User: A lone phenylalanine sits among the helical residues of this site on a Lacal_2735 family protein from Bacteroidales. What does an antibody Fv need to bind there?

Target: MEKYNRIVIELYKKCFSDHINGKEIDENVVSEAQKELNFAIDKAKVHNEPTDELESLKEDINHLKYNLL

Starting Fv: VH: QVQLVQSGAEVKKPGASVKVSCKASGYNFNLYNINWMRQAPGQGLEWMGWIRIVVEMKTYADKFQGRVTFTLDTSISTAYMELSRLRSDDTAVYYCARGLTKLSYLLSFAIWGQGTLVTVSS VL: DVVMTQSPLSLPVTLGQPASISCRSSQSLLRRDGNTGLHWYLQKPGQSPQLLIYEVSNRASGVPDRFSGSGSGTDFTLKISRVEAEDVGVYYCMQDLRYPPTFGQGTKLEIK

Co-folded model of the target and the binder:
Amino acid sequence: MEKYNRIVIELYKKCFSDHINGKEIDENVVSEAQKELNFAIDKAKVHNEPTDELESLKEDINHLKYNLL
Amino acid sequence: QVQLVQSGAEVKKPGASVKVSCKASGYNFNLYNINWMRQAPGQGLEWMGWIRIVVEMKTYADKFQGRVTFTLDTSISTAYMELSRLRSDDTAVYYCARGLTKLSYLLSFAIWGQGTLVTVSS
Amino acid sequence: DVVMTQSPLSLPVTLGQPASISCRSSQSLLRRDGNTGLHWYLQKPGQSPQLLIYEVSNRASGVPDRFSGSGSGTDFTLKISRVEAEDVGVYYCMQDLRYPPTFGQGTKLEIK
């Protein structure tokens, strides 16, 4: 079973694949990735699970949204 | 202390494959990326690609697409680079490196492995 | 790909004298946050590269203050105020604003 929600992983990969390939990044996909990462972090907190890996992905998405778009 | 330790030198014939390991210690392996570079004798540095470990997202430089594979064994904090169908111009020192920060878009490589010489000759 | 061009490619220097290395990029390396994706490495003979300067002007941990970086946009300079014997090696600039990250050709600094 995958460690994290498949939707979170796919949204993250989509954002960075487009960035890496020089494609225009869809702001709606970035915002959805932020939303899903925040939800996954909150869920991990409720279950007393570490959040540092999810927070590292969120930092990447935030930088993409605010510094590269 | 933060370090990356690579596997030893290899001698290969054309057409063979080589797999180089890069073992991390002193930090949380999952939170950073591993980048791979190579340097042919007397030449400059060339980026081969990277892996975002948390999500196992792999990016290969176009030149190596189809011949290079990155894999992981997170239980021993180790990354692997395999290069197939070797040619004599693949003779180089291969390096793994980690960025200064966890951020995937900042590739200021602060930590480097010691390098692995791969020699491809008949 | 972003082309990084260094000059000079060979730099003989007398001990104790200053040295200056130029790096030019084929496009601006400025990020929206005001930081610049330009870094400098030194590869001493027989060693792995080591990070000297990140984001134009920030010295990496353990790097002596005789090393400084400057520049903006497409034009960057690494300076050594007084060259010491341990500074011998090949200096590389690298950009990471656009994939793939790309290196300059290298500048070989040697004592004459």
């Amino acid at each position: 079973m995958e460690k994290y929600n498949r939707i979170v992983i796919e949204l993250y990969k989509k954002c960075f694949s487009d960035h890496i390939n020089g494609k225009e990044i869809d702001e709606n996909v970035v915002s959805e990735a932020q939303k899903e990462l925040n939800f996954a972090i909150d869920k991990a907190k409720v279950h007393n699970e570490p959040t540092d890996e999810l927070e590292s992905l969120k930092e990447d998405i935030n930088h993409l949204k605010y510094n590269l778009l | 202390q933060v370090q990356l330790v690579q596997s030893g030198a290899e001698v290969k014939k054309p057409g063979a494959s080589v797999k180089v390991s890069c073992k991390a210690s002193g930090y949380n392996f999952n939170l950073y990326n591993i980048n791979w570079m190579r340097q042919a004798p007397g030449q400059g540095l060339e980026w081969m690609g990277w892996i975002r470990i948390v999500v196992e997202m792999k990016t290969y430089a176009d030149k190596f697409q189809g011949r290079v594979t990155f894999t992981l064994d997170t239980s021993i904090s180790t990354a692997y680079m395999e290069l197939s169908r070797l040619r004599s111009d693949d003779t180089a020192v291969y390096y793994c490196a980690r960025g200064l920060t966890k951020l995937s878009y900042l590739l200021s490589f602060a930590i480097w492995g010691q390098g692995t010489l791969v020699t491809v000759s008949s | 790909d972003v082309v990084m061009t260094q000059s000079p490619l060979s730099l003989p220097v007398t001990l104790g004298q200053p040295a200056s290395i130029s790096c030019r990029s084929s496009q601006s390396l400025l990020r929206r946050d005001g930081n610049t994706g330009l870094h400098w490495y030194l590869q001493k003979p027989g060693q792995s590269p080591q990070l000297l300067i990140y984001e134009v002007s920030n010295r990496a941990s353990g790097v002596p203050d005789r090393f400084s970086g400057s520049g903006s946009g497409t034009d960057f300079t690494l300076k050594i105020s007084r060259v010491e014997a341990e500074d011998v090696g090949v200096y590389y600039c690298m950009q990471d604003l656009r994939y793939p990250p790309t290196f300059g050709q290298g500048t070989k600094l040697e004592i004459k």

Model: Every structure and effect on binding described here is computed rather than measured. H: and L: mark the antibody's heavy and light chains, and target residues have no prefix. Numbering is sequential along each chain.

User: H:Tyr105 in CDR-H3 rests on His63, and L:Asp33 in CDR-L1 on Asn67. What do H:Tyr105→Arg and L:Asp33→Glu do?

Model: The variant ranks about level with the start, which is kept. The arginine lies against His19, the glutamate grazes Asn67, and H:Leu103 picks up His63, perhaps compensating.

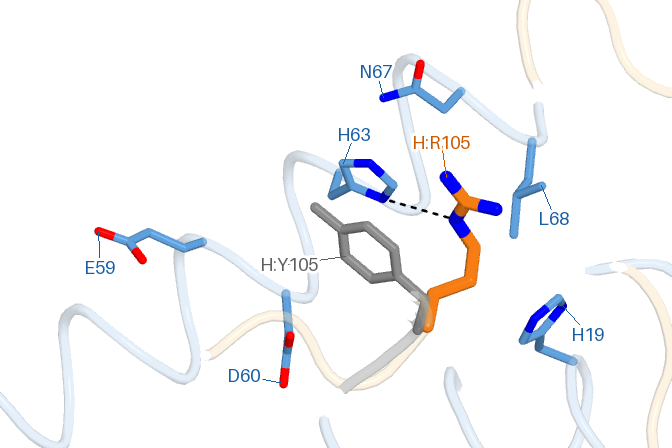
H:Tyr105→Arg near His19 and His63, with the old side chain gray, the new one orange and target residues blue. Each close-up shows one of several predicted models, with close polar atoms joined by dashes; the text goes by what most predictions agree on, which may be fewer bonds.

User: H:Trp50 and H:Thr59 in CDR-H2 both touch Ile20. What about H:Trp50→Tyr with H:Thr59→Tyr?

Model: Predicted binding is essentially unchanged. Both tyrosines meet Ile20, apparently covering it comparably.

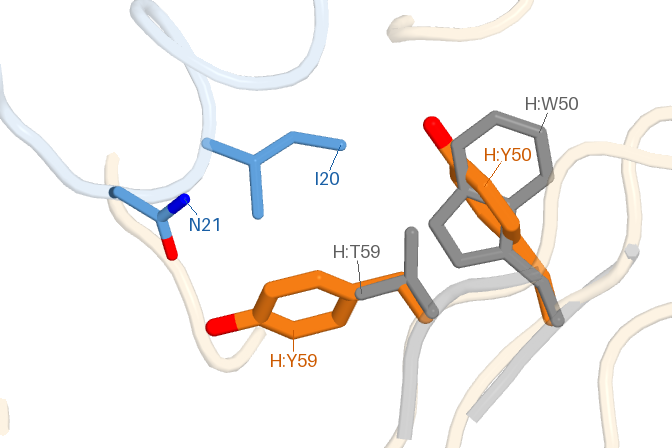
H:Trp50→Tyr and H:Thr59→Tyr beside Ile20 and Asn21.

User: H:Val55 in CDR-H2 nestles among Ile9, Tyr12, Lys13 and Leu57, its backbone hydrogen-bonding to Lys13. And H:Val55→Asp?

Model: It is predicted to destabilize the complex greatly, and no reliable binding arrangement emerges. Burying a charge in this largely hydrophobic patch is probably too costly.

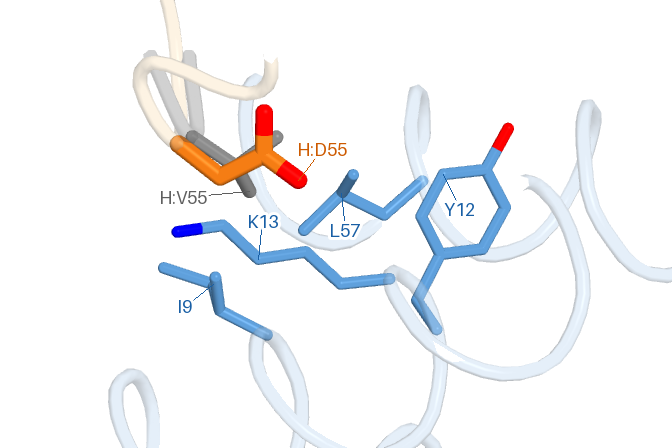
H:Val55→Asp among Ile9, Tyr12, Lys13 and Leu57.

User: How does L:Asp33→Glu fare alone, at the Asn67 contact?

Model: It ranks about the same. The longer side chain only brushes Tyr66 and Asn67, suggesting that the original contact contributes little.

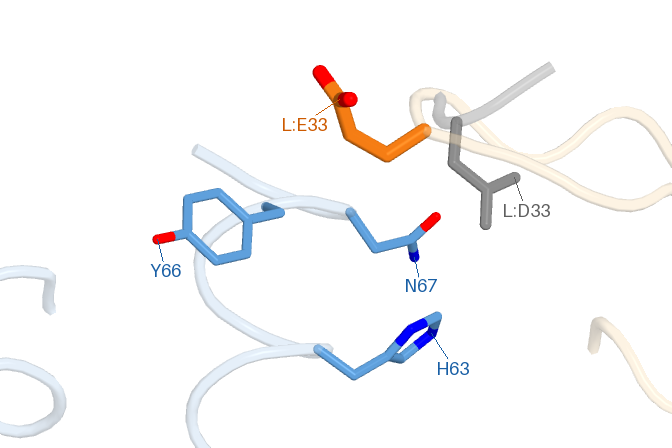
L:Asp33→Glu near Tyr66 and Asn67.

User: H:Met57 in CDR-H2 spans Lys13, Phe16 and Ser17, while L:Arg31 in CDR-L1 skims His63, Asn67 and Leu68. What follows from H:Met57→Gln with L:Arg31→His?

Model: The pair is predicted to diminish binding. The histidine meets Asn67, and the glutamine touches Lys13 and hydrogen-bonds to its backbone but leaves Phe16 and Ser17. Lost nonpolar cover may be responsible, though neither mutation is isolated.

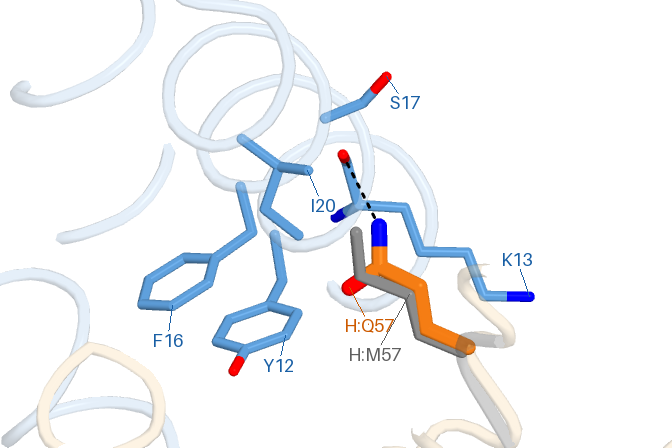
H:Met57→Gln beside Lys13, Phe16 and Ser17.

User: H:Asn33 in CDR-H1 has no lasting target contact. What does H:Asn33→Ala do?

Model: It ranks better and becomes the best design so far. The alanine makes no lasting contact either, but H:Val54 gains Tyr4 and H:Leu103 gains His63. A smaller residue may let the neighboring loops settle differently.

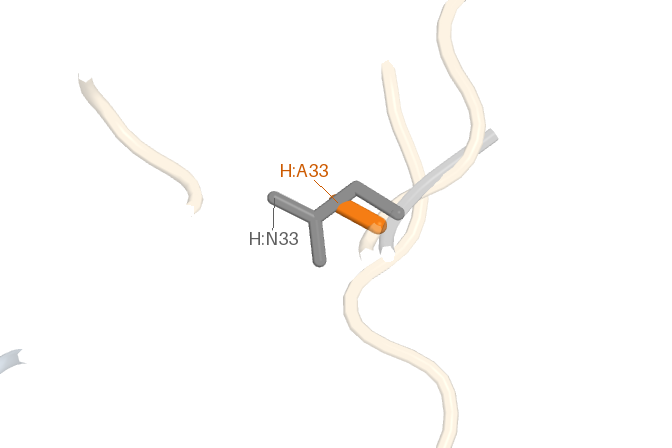
H:Asn33→Ala, with no target residue close enough to draw.

User: H:Arg52 in CDR-H2 hydrogen-bonds to Tyr12 and Ser56 and forms a salt bridge with Asp60. L:Arg31 grazes Asn67, L:Arg32 touches Leu68, and L:Tyr99 in CDR-L3 touches Ile20. What about H:Arg52→Lys, L:Arg31→Phe, L:Arg32→Trp and L:Tyr99→Leu?

Model: This ranks far worse, with no dependable model of the complex. Lysine probably cannot reproduce arginine's branched hydrogen-bond network, but the light-chain mutations could also be responsible.

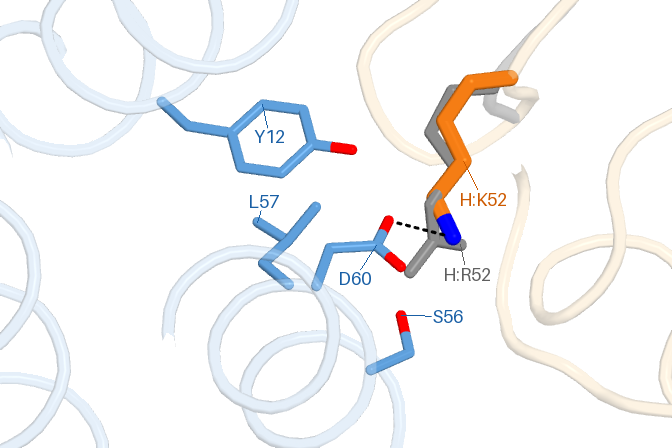
H:Arg52→Lys near Tyr12, Ser56 and Asp60.

User: H:Ser104 bonds to Asp60 through backbone and side chain. H:Tyr105 now contacts Phe16, Asp60, His63 and Leu64, hydrogen-bonding to the latter three. And H:Ser104→Ile with H:Tyr105→Thr?

Model: Together they are predicted to stabilize the complex, and both carry forward. The isoleucine keeps the backbone bond to Asp60 and leans on Phe16, while the threonine touches Phe16 and Leu68 and hydrogen-bonds to His63. Nonpolar packing around Phe16 plausibly helps, though the credit belongs to the pair.

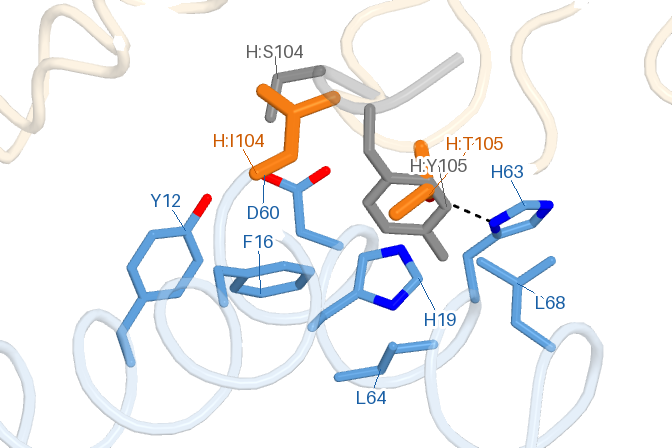
H:Ser104→Ile and H:Tyr105→Thr near Phe16, Asp60, His63 and Leu68.

User: H:Val55 now touches Ile9, Tyr12 and Leu57, retaining its backbone bond to Lys13. What about H:Val55→Ile?

Model: The ranking hardly moves, so valine stays. Isoleucine covers the same patch and trades the Lys13 bond for packing, suggesting room for a slightly larger hydrophobe.

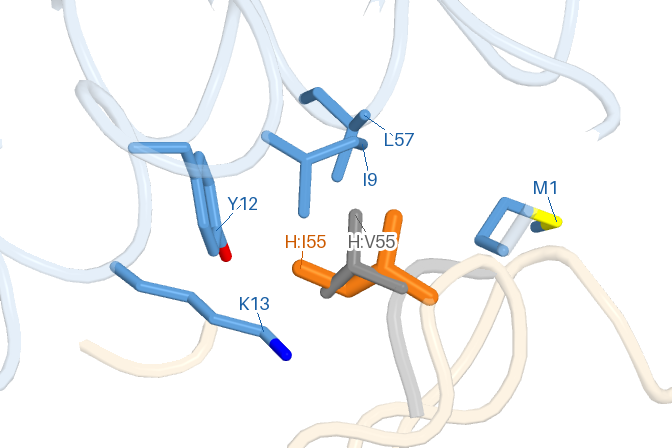
H:Val55→Ile among Ile9, Tyr12, Lys13 and Leu57.

User: Suppose H:Val55→Ile comes with H:Ile104→Leu and H:Thr105→Asp, both at Phe16 contacts, and L:Asn35→Lys, which lacks a steady contact.

Model: That ranks alongside the best design so far and is not kept. The leucine preserves the Phe16 and Asp60 contacts, while the aspartate touches Phe16 and bonds to His19 instead of His63. These exchanges may balance out.

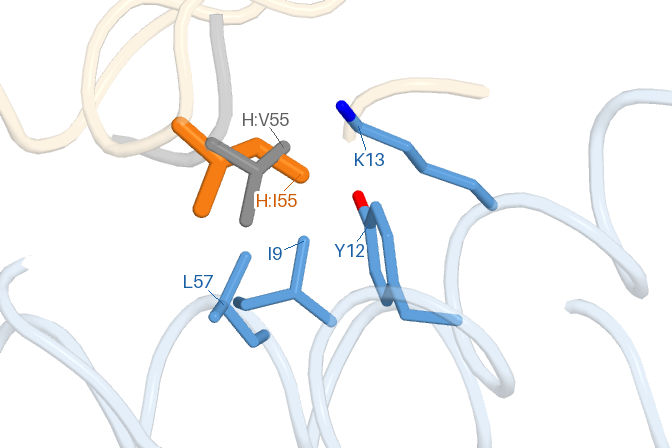
H:Val55→Ile beside Ile9, Tyr12 and Leu57.

User: H:Glu56 in CDR-H2 only brushes Lys13. What does H:Glu56→Arg change?

Model: Predicted binding stays similar. Arginine is just as marginal to Lys13, so charge seems to matter little here.

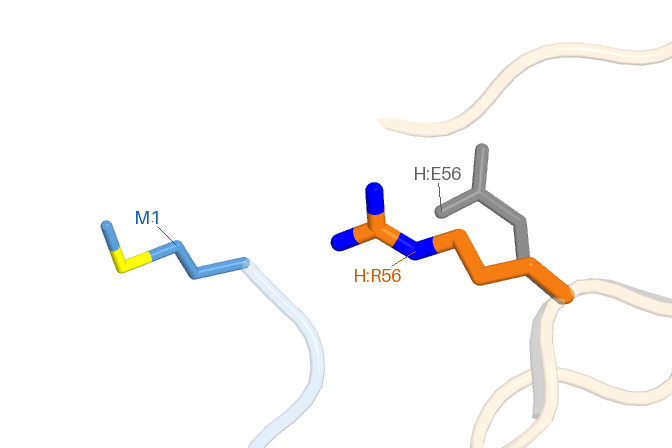
H:Glu56→Arg near Met1.

User: H:Met57 lies across Tyr12, Lys13, Phe16 and Ser17, and H:Ile104 engages Phe16 and Asp60. How about H:Met57→Trp with H:Ile104→Leu?

Model: The variant ranks worse. Both positions keep their contacts and the tryptophan adds Ile20, but H:Val55 loses its backbone bond to Lys13. The contacts offer no clear explanation.

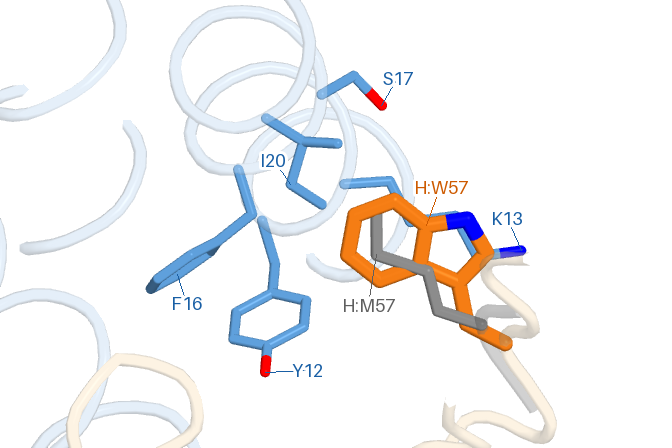
H:Met57→Trp beside Tyr12, Phe16 and Ile20.

User: H:Val54 touches Tyr4, Glu53 and Leu57; H:Glu56 skims Lys13; H:Thr105 meets Phe16, His63 and Leu68; L:Tyr99 covers His19 and Ile20. What of H:Val54→Thr, H:Glu56→Leu, H:Thr105→Ser and L:Tyr99→Ile?

Model: They are predicted to diminish binding sharply. H:Thr54 keeps valine's contacts and H:Leu56 reaches Met1, but H:Ser105 retains only His63 and L:Ile99 only Ile20. Thinner packing and added polarity at H:54 could both contribute.

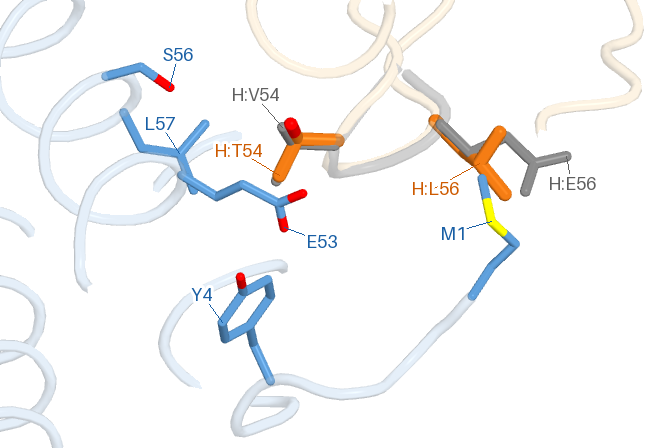
H:Val54→Thr and H:Glu56→Leu near Met1, Tyr4, Glu53 and Leu57.

User: H:Val55 occupies its hydrophobic patch, H:Glu56 grazes Lys13, and H:Ile104 and H:Thr105 share Phe16. What about H:Val55→Ile, H:Glu56→Asp, H:Ile104→Pro and H:Thr105→Asp?

Model: This combination ranks far worse. Proline touches Phe16 and Asp60 but loses the backbone bond, while H:Asp105 bonds to His63 and leaves Phe16. Since H:Ile55 and H:Asp105 are tolerated in an earlier variant, proline's missing amide hydrogen is a plausible cause.

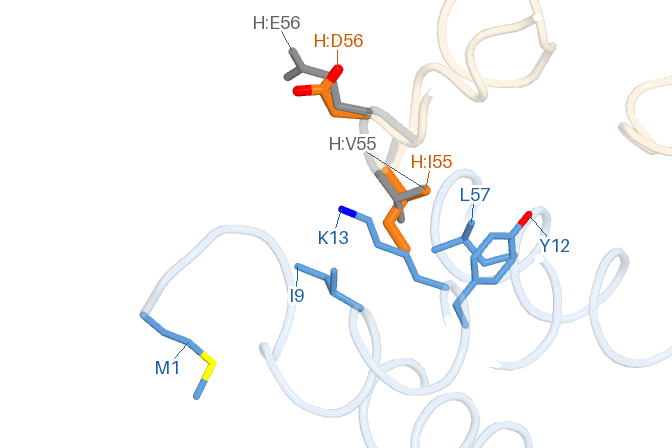
H:Val55→Ile and H:Glu56→Asp near Ile9, Tyr12 and Lys13.

User: H:Met57 spans Tyr12, Lys13, Phe16 and Ser17, and H:Lys102 in CDR-H3 skims Ser56, Glu59 and Asp60. H:Lys58 and CDR-L2's L:Val56 lack steady contacts. What do H:Met57→Trp, H:Lys58→Thr, H:Lys102→Thr and L:Val56→Ala do?

Model: They are predicted to boost binding, and all four join the best design so far. The tryptophan keeps methionine's partners, H:Thr102 hydrogen-bonds to Glu59, H:Asn28 bonds to Asp52, and H:Leu103 reaches Asp60. The new bonds may help, but no mutation is isolated. Tryptophan and the loss of H:Val55's Lys13 bond occur both here and in a variant that ranks worse, so context appears to matter.

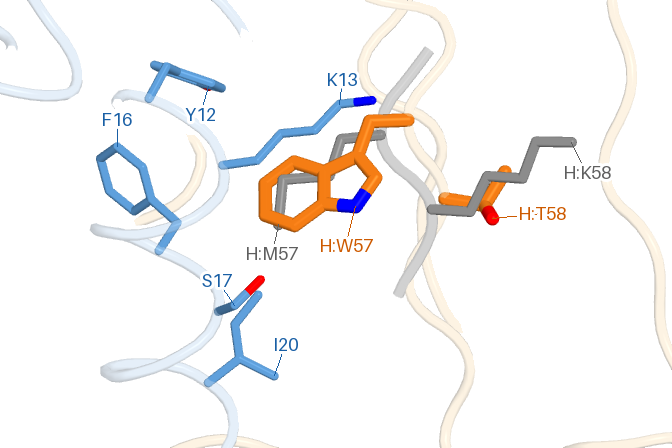
H:Met57→Trp and H:Lys58→Thr near Lys13, Phe16 and Ser17.

User: H:Trp57, H:Ile104 and H:Thr105 all touch Phe16, while L:Ala56 has no steady partner. What about H:Trp57→Met, H:Ile104→Pro, H:Thr105→Pro and L:Ala56→Val?

Model: The set is predicted to destabilize the complex severely. Methionine keeps tryptophan's contacts, but H:Pro104 merely rests on Asp60 and H:Pro105 disengages. The prolines probably cost CDR-H3 its hold on Phe16 and its bonds to Asp60 and His63.

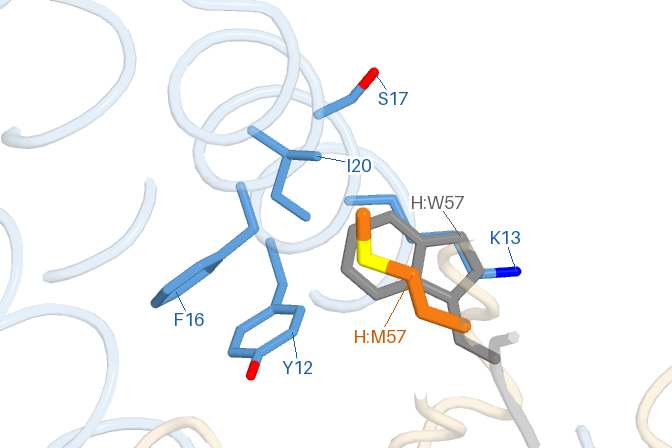
H:Trp57→Met beside Tyr12, Lys13, Phe16 and Ser17.

User: H:Val55 touches Ile9 and Leu57, H:Trp57 and H:Ile104 share Phe16, and L:Asp33 now hydrogen-bonds to Asn67. And H:Val55→Ile, H:Trp57→Thr, H:Ile104→Trp and L:Asp33→Arg?

Model: That ranks far worse. H:Trp104 contacts Phe16 and Ile20 and bonds to Tyr12 and Asp60, but H:Thr57 only grazes Lys13, L:Arg33 loses the Asn67 bonds, and H:Arg52 loses its Tyr12 bond. Added bulk at H:104 seemingly cannot offset these losses and may cause some.

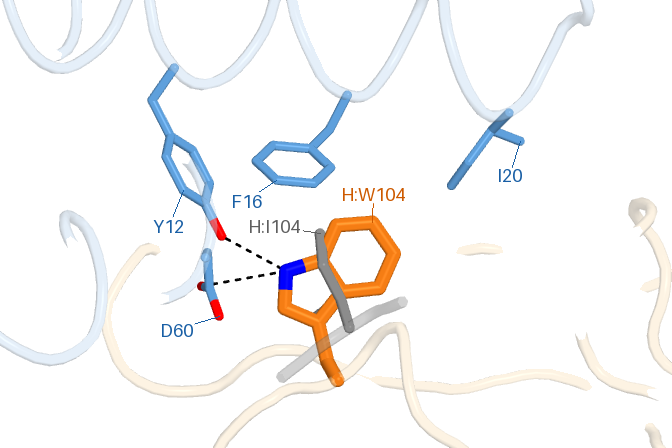
H:Ile104→Trp among Tyr12, Phe16, Ile20 and Asp60.

User: Which design is best overall?

Model: The one carrying H:Asn33→Ala, H:Met57→Trp, H:Lys58→Thr, H:Lys102→Thr, H:Ser104→Ile, H:Tyr105→Thr and L:Val56→Ala. It ranks far better than the start, with a confidently predicted interface.

Final Fv: VH: QVQLVQSGAEVKKPGASVKVSCKASGYNFNLYAINWMRQAPGQGLEWMGWIRIVVEWTTYADKFQGRVTFTLDTSISTAYMELSRLRSDDTAVYYCARGLTTLITLLSFAIWGQGTLVTVSS VL: DVVMTQSPLSLPVTLGQPASISCRSSQSLLRRDGNTGLHWYLQKPGQSPQLLIYEASNRASGVPDRFSGSGSGTDFTLKISRVEAEDVGVYYCMQDLRYPPTFGQGTKLEIK

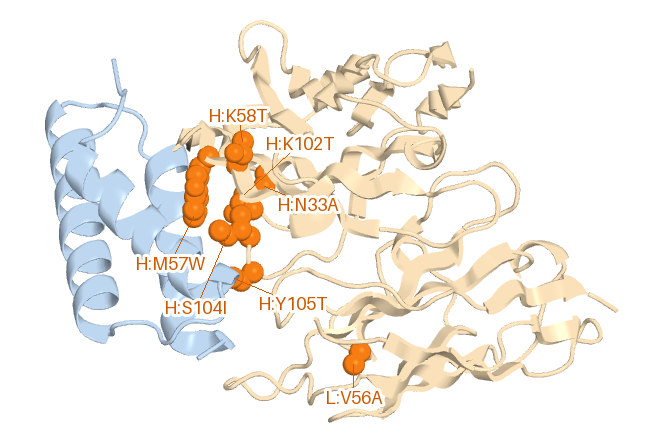
The final complex, with the target pale blue, the binder pale orange and side chains that differ from the start as orange spheres.

User: What does this target want from a binder?

Model: The predictions favor nonpolar cover around Phe16, from methionine or tryptophan at H:57, a branched hydrophobe at H:104, and threonine at H:105, which also bonds to His63. They favor compact hydrophobes at H:54 and H:55 against Leu57, and aromatics at H:50 and L:99 against Ile20. The preferred polar contacts run from H:Arg52 and the H:104 backbone to Asp60, from H:Thr102 to Glu59, and from CDR-L1 to Asn67. Alanine is favored over asparagine at H:33, despite making no steady contact.

The clearest thing to avoid is aspartate at H:55. Combined mutations also argue, less directly, against proline at H:104 or H:105, polar residues such as glutamine or threonine at H:57, and replacing H:Arg52 or L:Tyr99.